# A nanobody against 7-cyano-7-deazaguanine synthase

The target was 7-cyano-7-deazaguanine synthase from Thermococci, possibly a single domain of it: MLSKALKELKEFARKEGLYGKKILLMFSGGKDSSLALYLLKNAGLDVSAITFIHKWSWKEPLPHMLKFTASMGVEHYIVDITEGLLKNAIGKKGPICIHCKKVMMKNAYWFAKVNGFDIIAKGDNANDKVKGALLDQWKGDHRLSNLPRIGIPILRPLINYTAEEVEILAEEARIRVFRMYEYGRRRQWREGCPLQYIDKEQIIREEYLDLAYEANYEISKIARKYKVRMSVRVPSFEIMCHGCNNEILKEANNVIKELKRRFANASSGKT

The starting binder was a nanobody (VHH), numbered here sequentially along its chain: DVQLQASGGGSVQAGGSLRLSCVASQNLSLYTQRGWYRQVPGSQRERVALIVLDYYEYAGSVEGRFTISRDNAKNSIYLQMNNLKPEDSAVYYCRAVGIRIYWGQGTQVTVSS

The two are predicted to dock like this:
Amino acid sequence: MLSKALKELKEFARKEGLYGKKILLMFSGGKDSSLALYLLKNAGLDVSAITFIHKWSWKEPLPHMLKFTASMGVEHYIVDITEGLLKNAIGKKGPICIHCKKVMMKNAYWFAKVNGFDIIAKGDNANDKVKGALLDQWKGDHRLSNLPRIGIPILRPLINYTAEEVEILAEEARIRVFRMYEYGRRRQWREGCPLQYIDKEQIIREEYLDLAYEANYEISKIARKYKVRMSVRVPSFEIMCHGCNNEILKEANNVIKELKRRFANASSGKT
Amino acid sequence: DVQLQASGGGSVQAGGSLRLSCVASQNLSLYTQRGWYRQVPGSQRERVALIVLDYYEYAGSVEGRFTISRDNAKNSIYLQMNNLKPEDSAVYYCRAVGIRIYWGQGTQVTVSS
């Protein structure tokens, strides 16, 4: 299956004149973006990776992502978007991840333009919501779209593969991705950005970003200890857990009680 | 915009050491990724060593022999090169990454047999 996928990508690259183009892949270190990087590089394309981080990103994945790109001989750029995230998300209604994705795309666009990249690549697959948007907005091949509003061609080498097919391909390619901790029976779990746990109804305030990071960092210690999936929303402090019992929840609530106290004191003393 | 000034290159016998310096016109801690690259004429620039936040990464060919370091107070990064080999001969460039990629001027390292 992997050799067929690579052959099809090479044929597409020749057809669309992609050889000689500089490609910038938005690389998150997840399975999809890692497989996309693998295929693009092994197809002989000139691909570099870009990873966006901010003050509240988990940083533990970075060394593993850098080792992955180094092993493939792929140039890897790390760009901090903290300022842009604050400027574009503060005062807006959640979910913050919608605003963050827009900031990431804006930064990828400008990085590509000022540094001479011709194409932005993404690891979207057939099960991603962007596939539906492409059906409505782009009549050409979904692997390469050039929408005027975007302003640069977007290459999606995985767009015609299902999430299950991407799993199989990644296994054939022997791709290993970083996992923050285990959850359940032998399951390994890559924890997403802590900012996803800011309450969706809230107007986004800067102190919520710090709070989301700190609260979920502390809660992750309990999640690892008991091998449960646990997170906490802020500023509501609603605990979400799969696999918790009452004693685990009691321990989590004790941690949250201290965080609530610190947040209440900071809010009354700072504004 | 940042301007990067690399120095410390020179000629040395195999087995010797050199220390490269790169001084920035602005606070380098504003850039999450900083590092050293090298280039032999007719080849592409290759990564030698990176600082990414608090993480340090090295090319396999230099690991254990080269050490990248930083001094944020002096807006500087350094490359300590020990046990130099003729294949380490190249022009060495420092680089910082923000929205734009910034390159320093090269400094020549020549290692004699």

The site centered on a target strand running from His76 to Asp80, with Glu75 just before it. One neighboring helix presented Leu62, Pro63 and Leu66, and another presented Asn107, Trp110, Phe111, Val114 and Asn115. The nanobody's CDR1 loop met the strand, CDR2 lay against the Leu66 helix, and CDR3 covered target Tyr77 and the Phe111 helix.

Every structure and effect described here came from computational prediction rather than measurement. Each variant was made from the working design, meaning the best design up to that point, and compared with it.

## CDR2 and CDR1 along the helix and strand

The first variant carried Glu57Gln in CDR2, where the glutamate had rested against target Leu66. The mutation was predicted to stabilize the complex. Gln57 formed a hydrogen bond to the backbone of Leu66, while binder Arg95 lost its packing on target Tyr77. An amide can donate a hydrogen bond to a backbone carbonyl and a charged carboxylate cannot, which probably explained the gain. This variant became the working design.

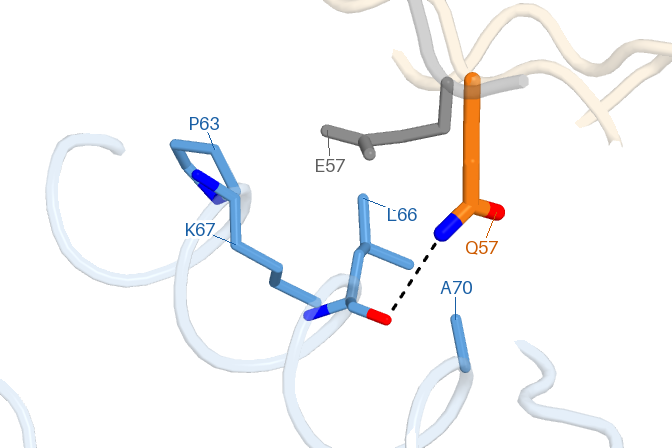
Glu57Gln, with the old side chain in gray, the new one in orange, and target Pro63, Leu66, Lys67 and Ala70 in blue. Dashes in these pictures mark polar contacts in a single prediction; the discussion ignores those that don't recur across predictions.

Thr32Asn altered a CDR1 residue that hydrogen-bonded to the backbone of target Ile78 and lay against Asp80. It underperformed in silico by a wide margin. Asn32 lost the hydrogen bond and only grazed Asp80. Both residues are polar, but asparagine holds its polar atoms farther from the main chain, so the strand seemed to need the short reach of the threonine.

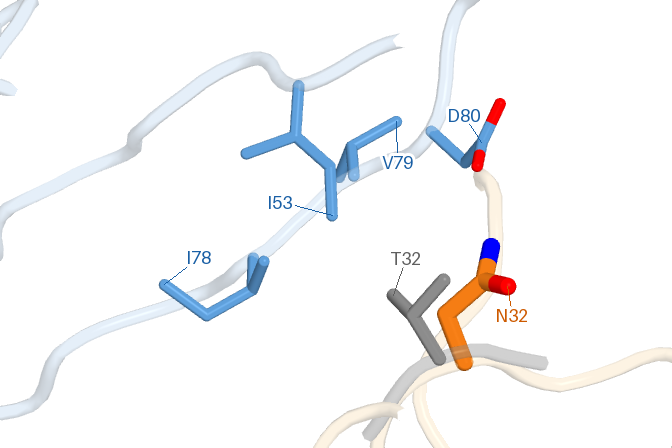
Thr32Asn beside target Ile53, Ile78, Val79 and Asp80.

In CDR2, Tyr55Lys replaced a ring that sat on target Leu62 and Pro63. The change was predicted to destabilize the complex. The new lysine kept Pro63 but traded Leu62 for target Lys59. Binder Arg47 gained contacts with target Leu66, Thr69 and Ala70, while binder Leu53 and Ile99 each lost one. A flexible, charged chain was probably a poorer cover for this nonpolar patch than a flat ring, especially next to another lysine.

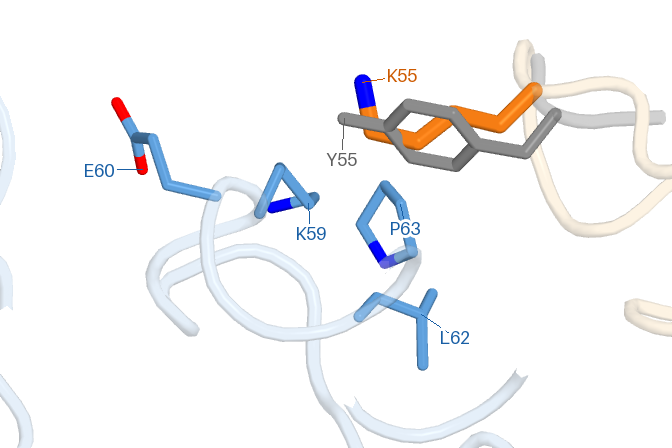
Tyr55Lys with target Lys59, Glu60, Leu62 and Pro63.

## The nonpolar surfaces under CDR3 and CDR2

Ile99 in CDR3 packed against target Asn107 and Trp110, and its backbone hydrogen-bonded to Asn115. Shortening it with Ile99Val gave a variant that underperformed in silico. Val99 only brushed the target helix, and the hydrogen bond was gone. Elsewhere, binder Gln33 gained contact with target Tyr77 and binder Leu53 left target Lys59. A looser fit may have mattered in this particular design, though the contacts did not establish the cause.

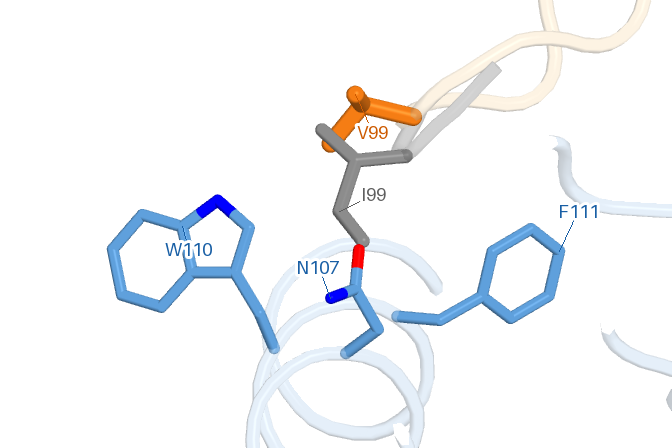
Ile99Val near target Asn107, Trp110 and Phe111.

Val97Ile added a carbon to a CDR3 side chain that touched both target Tyr77 and Phe111. A less stable complex was predicted. Ile97 retained only Tyr77, and binder Ile99 lost its contact with target Asn107. The larger residue thus touched less, suggesting that valine already filled the space and that extra bulk shifted the loop.

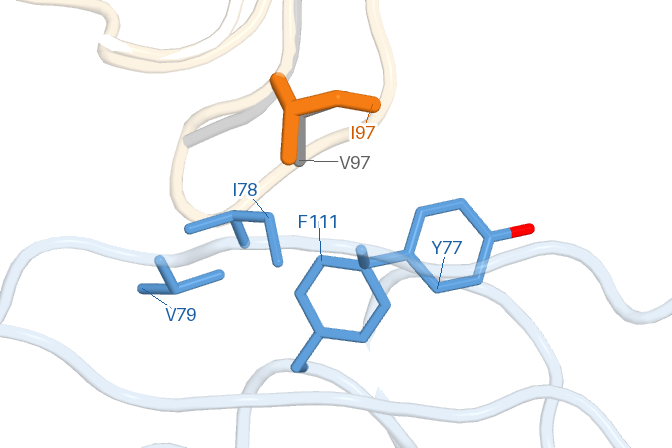
Val97Ile among target Tyr77, Ile78, Val79 and Phe111.

Ile99Leu kept the size of the residue that met target Asn107, Trp110 and Asn115, but moved its branch point. This variant underperformed the working design in silico. Leu99 held on to Trp110 alone. In CDR2, Gln57 lost its hydrogen bond to target Leu66 and Leu53 lost target Lys59. Because the changes spread across the interface, the cost could not be assigned to local packing alone.

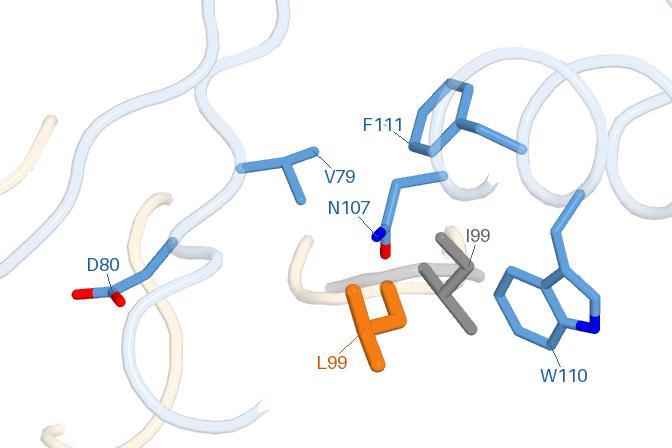
Ile99Leu with target Val79, Asp80, Asn107, Trp110 and Phe111.

Val52 in CDR2 nestled against target Leu62, Leu66 and Ile78, and Val52Trp put the largest side chain in its place. The mutation was predicted to destabilize the complex severely. Trp52 kept all those partners and added Pro63, and several other binder residues gained contacts, although Leu53 lost target Leu62 and Ile99 lost target Asn107. The contacts did not readily explain so large a penalty. The indole may have been too bulky to sit comfortably between helix and strand.

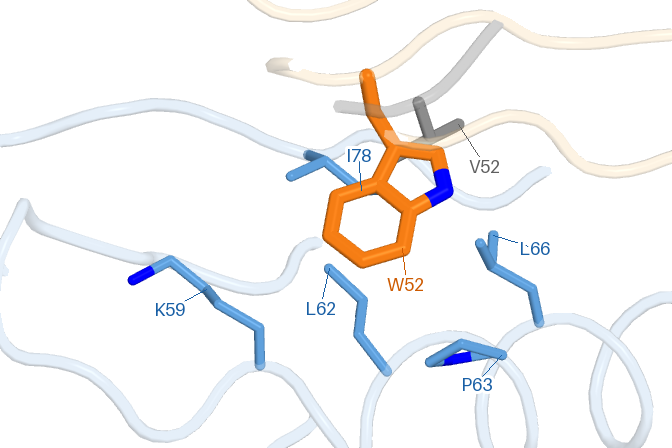
Val52Trp against target Lys59, Leu62, Pro63, Leu66 and Ile78.

Arg100Val removed a positive charge from a CDR3 residue that leaned on target Val114. Predicted stability was essentially unchanged, and the working design kept its arginine. Val100 made the same contact, with some reshuffling in CDR2. The arginine had apparently contributed through its hydrocarbon portion, which valine could replace.

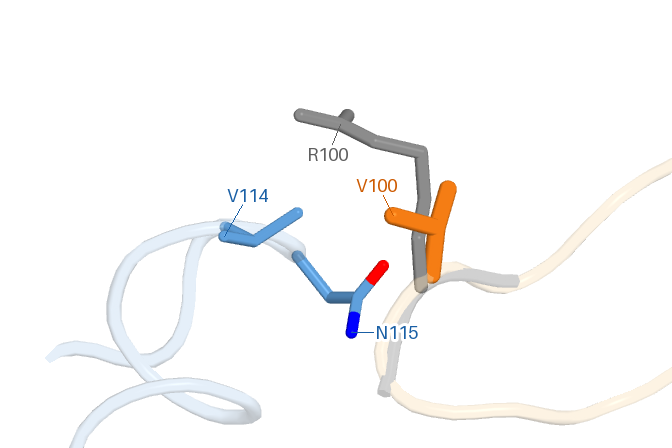
Arg100Val next to target Val114 and Asn115.

The neighboring Ile101 packed on target Tyr77, Phe111 and Asn115, with a backbone hydrogen bond to Asn115. Ile101Met underperformed badly in silico. Methionine preserved the Tyr77 and Asn115 interactions but missed Phe111. Binder Leu53 and Ile99 also lost contacts, and new ones from binder Arg47 did not compensate. The compact, branched isoleucine probably bridged the two aromatic rings in a way that a flexible, linear chain could not.

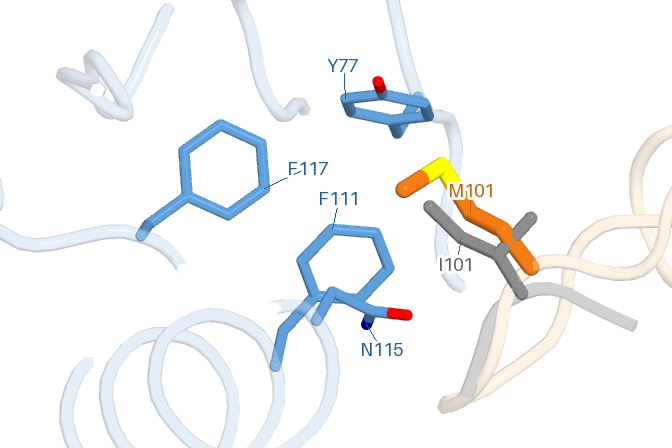
Ile101Met with target Tyr77, Phe111, Asn115 and Phe117.

## CDR3 around Glu75 and Tyr77

At the base of CDR3, Arg95 formed a salt bridge with target Glu75. Arg95Val was predicted to destabilize the complex. The valine made no lasting contact with the target, although binder Arg47 and Gln57 picked up new ones. Being short and uncharged, it could neither reach nor pair with the glutamate, which likely accounted for the loss.

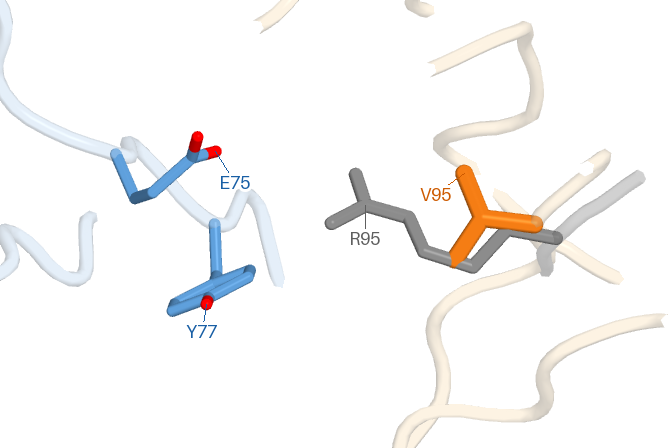
Arg95Val shown with target Glu75 and Tyr77.

Arg95Phe exchanged the same salt-bridging residue for a large aromatic one. In silico, it underperformed. Phe95 found no stable partner, not even the nearby target Tyr77, and binder Tyr37 lost its hydrogen bond to Glu75 amid other shifts. Since small and large nonpolar residues both fell short, the position appeared to need charge pairing more than bulk.

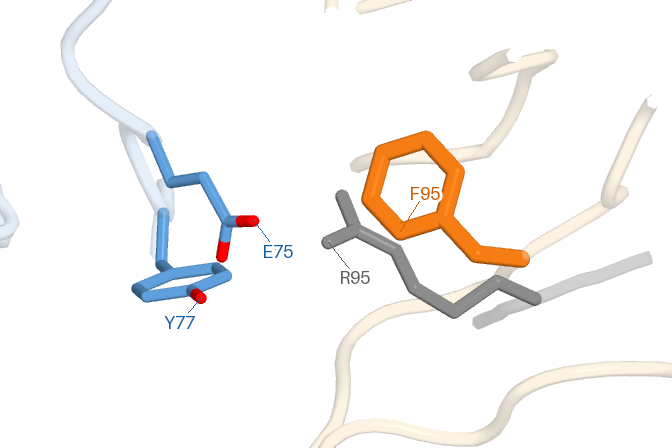
Arg95Phe shown with target Glu75 and Tyr77.

Ile101Asn placed a polar amide where the isoleucine had packed on target Tyr77, Phe111 and Asn115. The predicted result was a far less stable complex. Asn101 kept the backbone hydrogen bond to Asn115 but none of the packing, and binder Gln57 lost its bond to target Leu66. Both substitutions at position 101 had preserved the Asn115 bond and lost Phe111, pointing to the side chain's fit on the aromatic patch as the important feature.

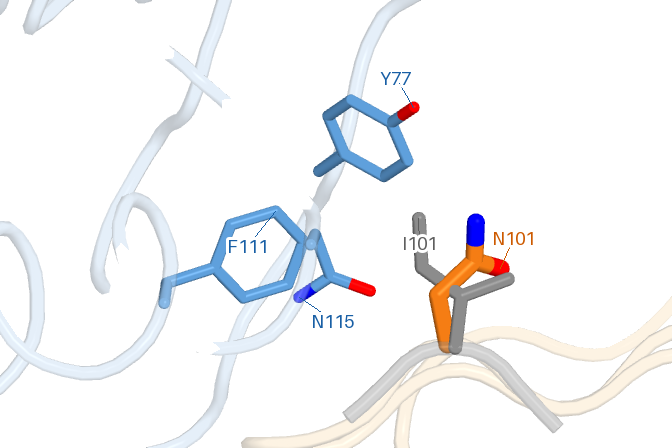
Ile101Asn facing target Tyr77, Phe111 and Asn115.

## CDR1 and the tip of CDR3

Tyr31Arg changed a CDR1 residue that had no persistent contact with the target. The variant outperformed the working design in silico. Arg31 formed a salt bridge with target Asp80, hydrogen-bonded to Thr82 and packed along Ile53, His54 and Lys55. Binder Ser29 also gained a hydrogen bond to Asp80, while Val52 and Leu53 in CDR2 gave up some packing. The long, cationic side chain probably helped by engaging an acidic and polar patch that tyrosine had left unused. The mutation was carried forward, making Tyr31Arg/Glu57Gln the working design.

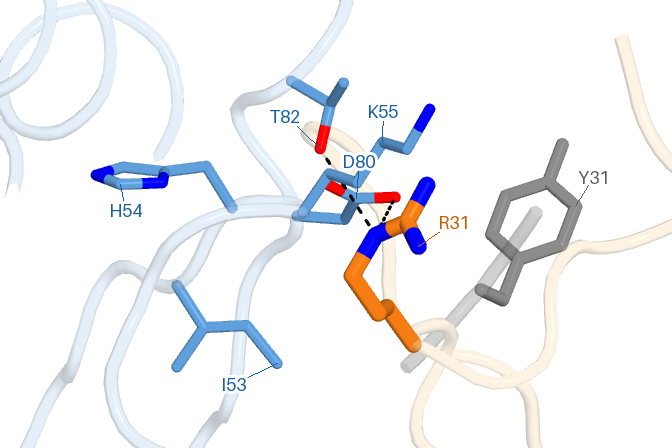
Tyr31Arg, with the old binder overlaid on the new pose, beside target Ile53, His54, Lys55, Asp80 and Thr82.

Gly98Glu introduced an acidic side chain where the CDR3 glycine only skimmed target Val79 and Phe111. It neither outperformed nor underperformed in silico and was not kept. Glu98 was just as marginal a contact, suggesting that its side chain pointed mostly toward solvent.

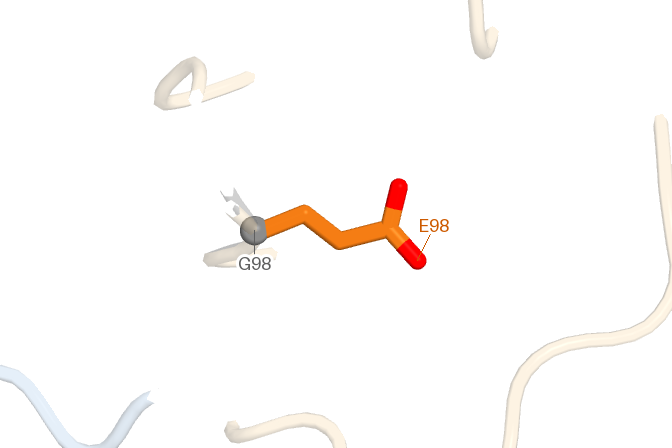
Close-up of Gly98Glu, with no target residue near enough to be drawn.

Ile99Ser put a small hydroxyl residue in place of the isoleucine that touched target Asn107, Trp110 and Asn115. The complex was predicted to be about as stable as before, and the isoleucine stayed. Ser99 made only glancing contacts, and binder Arg100 lost its packing on target Val114. The contacts did not explain why serine was tolerated when valine and leucine were not. Arg31 may have made the interface less dependent on this position, but serine was never tried without it.

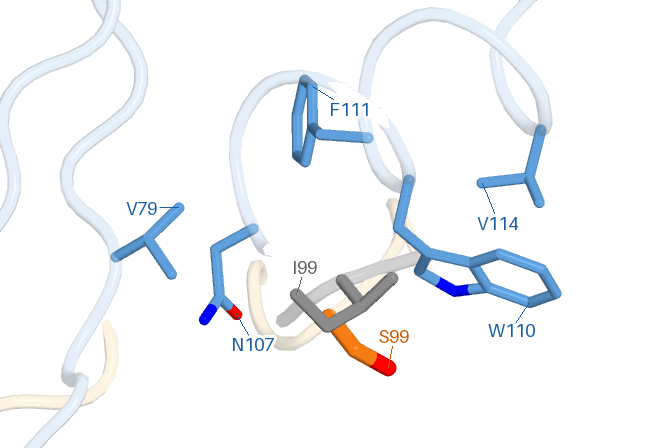
Ile99Ser near target Val79, Asn107, Trp110, Phe111 and Val114.

Gly98Tyr attached an aromatic ring to the position that lightly touched target Val79 and Phe111. Performance in silico stayed level, so the glycine was retained. Tyr98 engaged the target no more than glutamate had, consistent with a position that faced away from the interface.

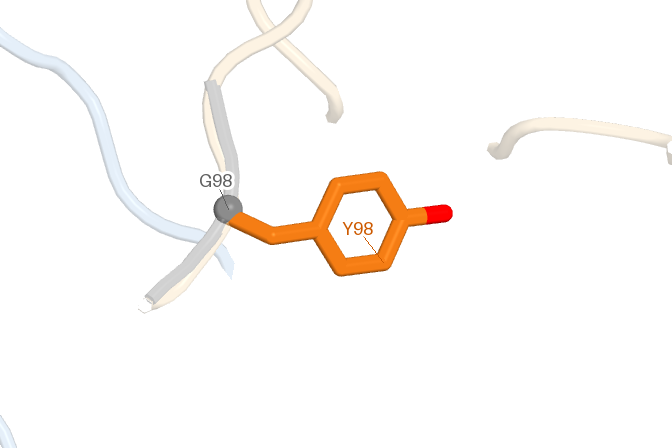
Close-up of Gly98Tyr, with no target residue within drawing range.

## What the target favors

The best design overall was Tyr31Arg/Glu57Gln, which far outperformed the starting nanobody in silico and had a confidently predicted interface. Its sequence was: DVQLQASGGGSVQAGGSLRLSCVASQNLSLRTQRGWYRQVPGSQRERVALIVLDYYQYAGSVEGRFTISRDNAKNSIYLQMNNLKPEDSAVYYCRAVGIRIYWGQGTQVTVSS

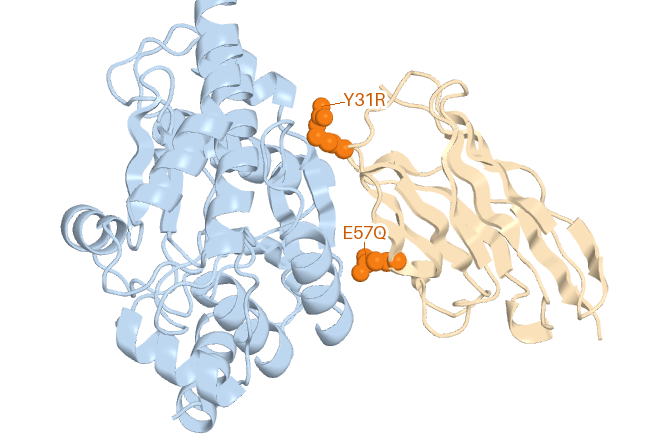
The final complex, with the target in pale blue, the binder in pale orange, and the side chains that differ from the start as orange spheres.

The predictions favored a binder that paired with the acidic residues at both ends of the target strand, using Arg31 for Asp80 and Arg95 for Glu75. They also favored hydrogen bonds to the target's backbone, from a short hydroxyl side chain at binder position 32 and a neutral amide at 57.

On the nonpolar surfaces, the modelled preference was for a close fit. Binder Ile101 and Val97 suited target Tyr77 and Phe111, while a small residue at binder position 52 and an aromatic one at 55 suited the Leu62 helix. Binder positions 98 and 100 tolerated the changes tried, and position 99 gave mixed results, with nothing improving on isoleucine.

The predictions argued against adding bulk at 52 or 97, placing lysine at 55, swapping Thr32 for asparagine, removing the charge at 95, or using a linear or polar side chain at 101. Both predicted gains came from giving a residue a specific polar partner on the target while leaving the well-fitted nonpolar side chains in place.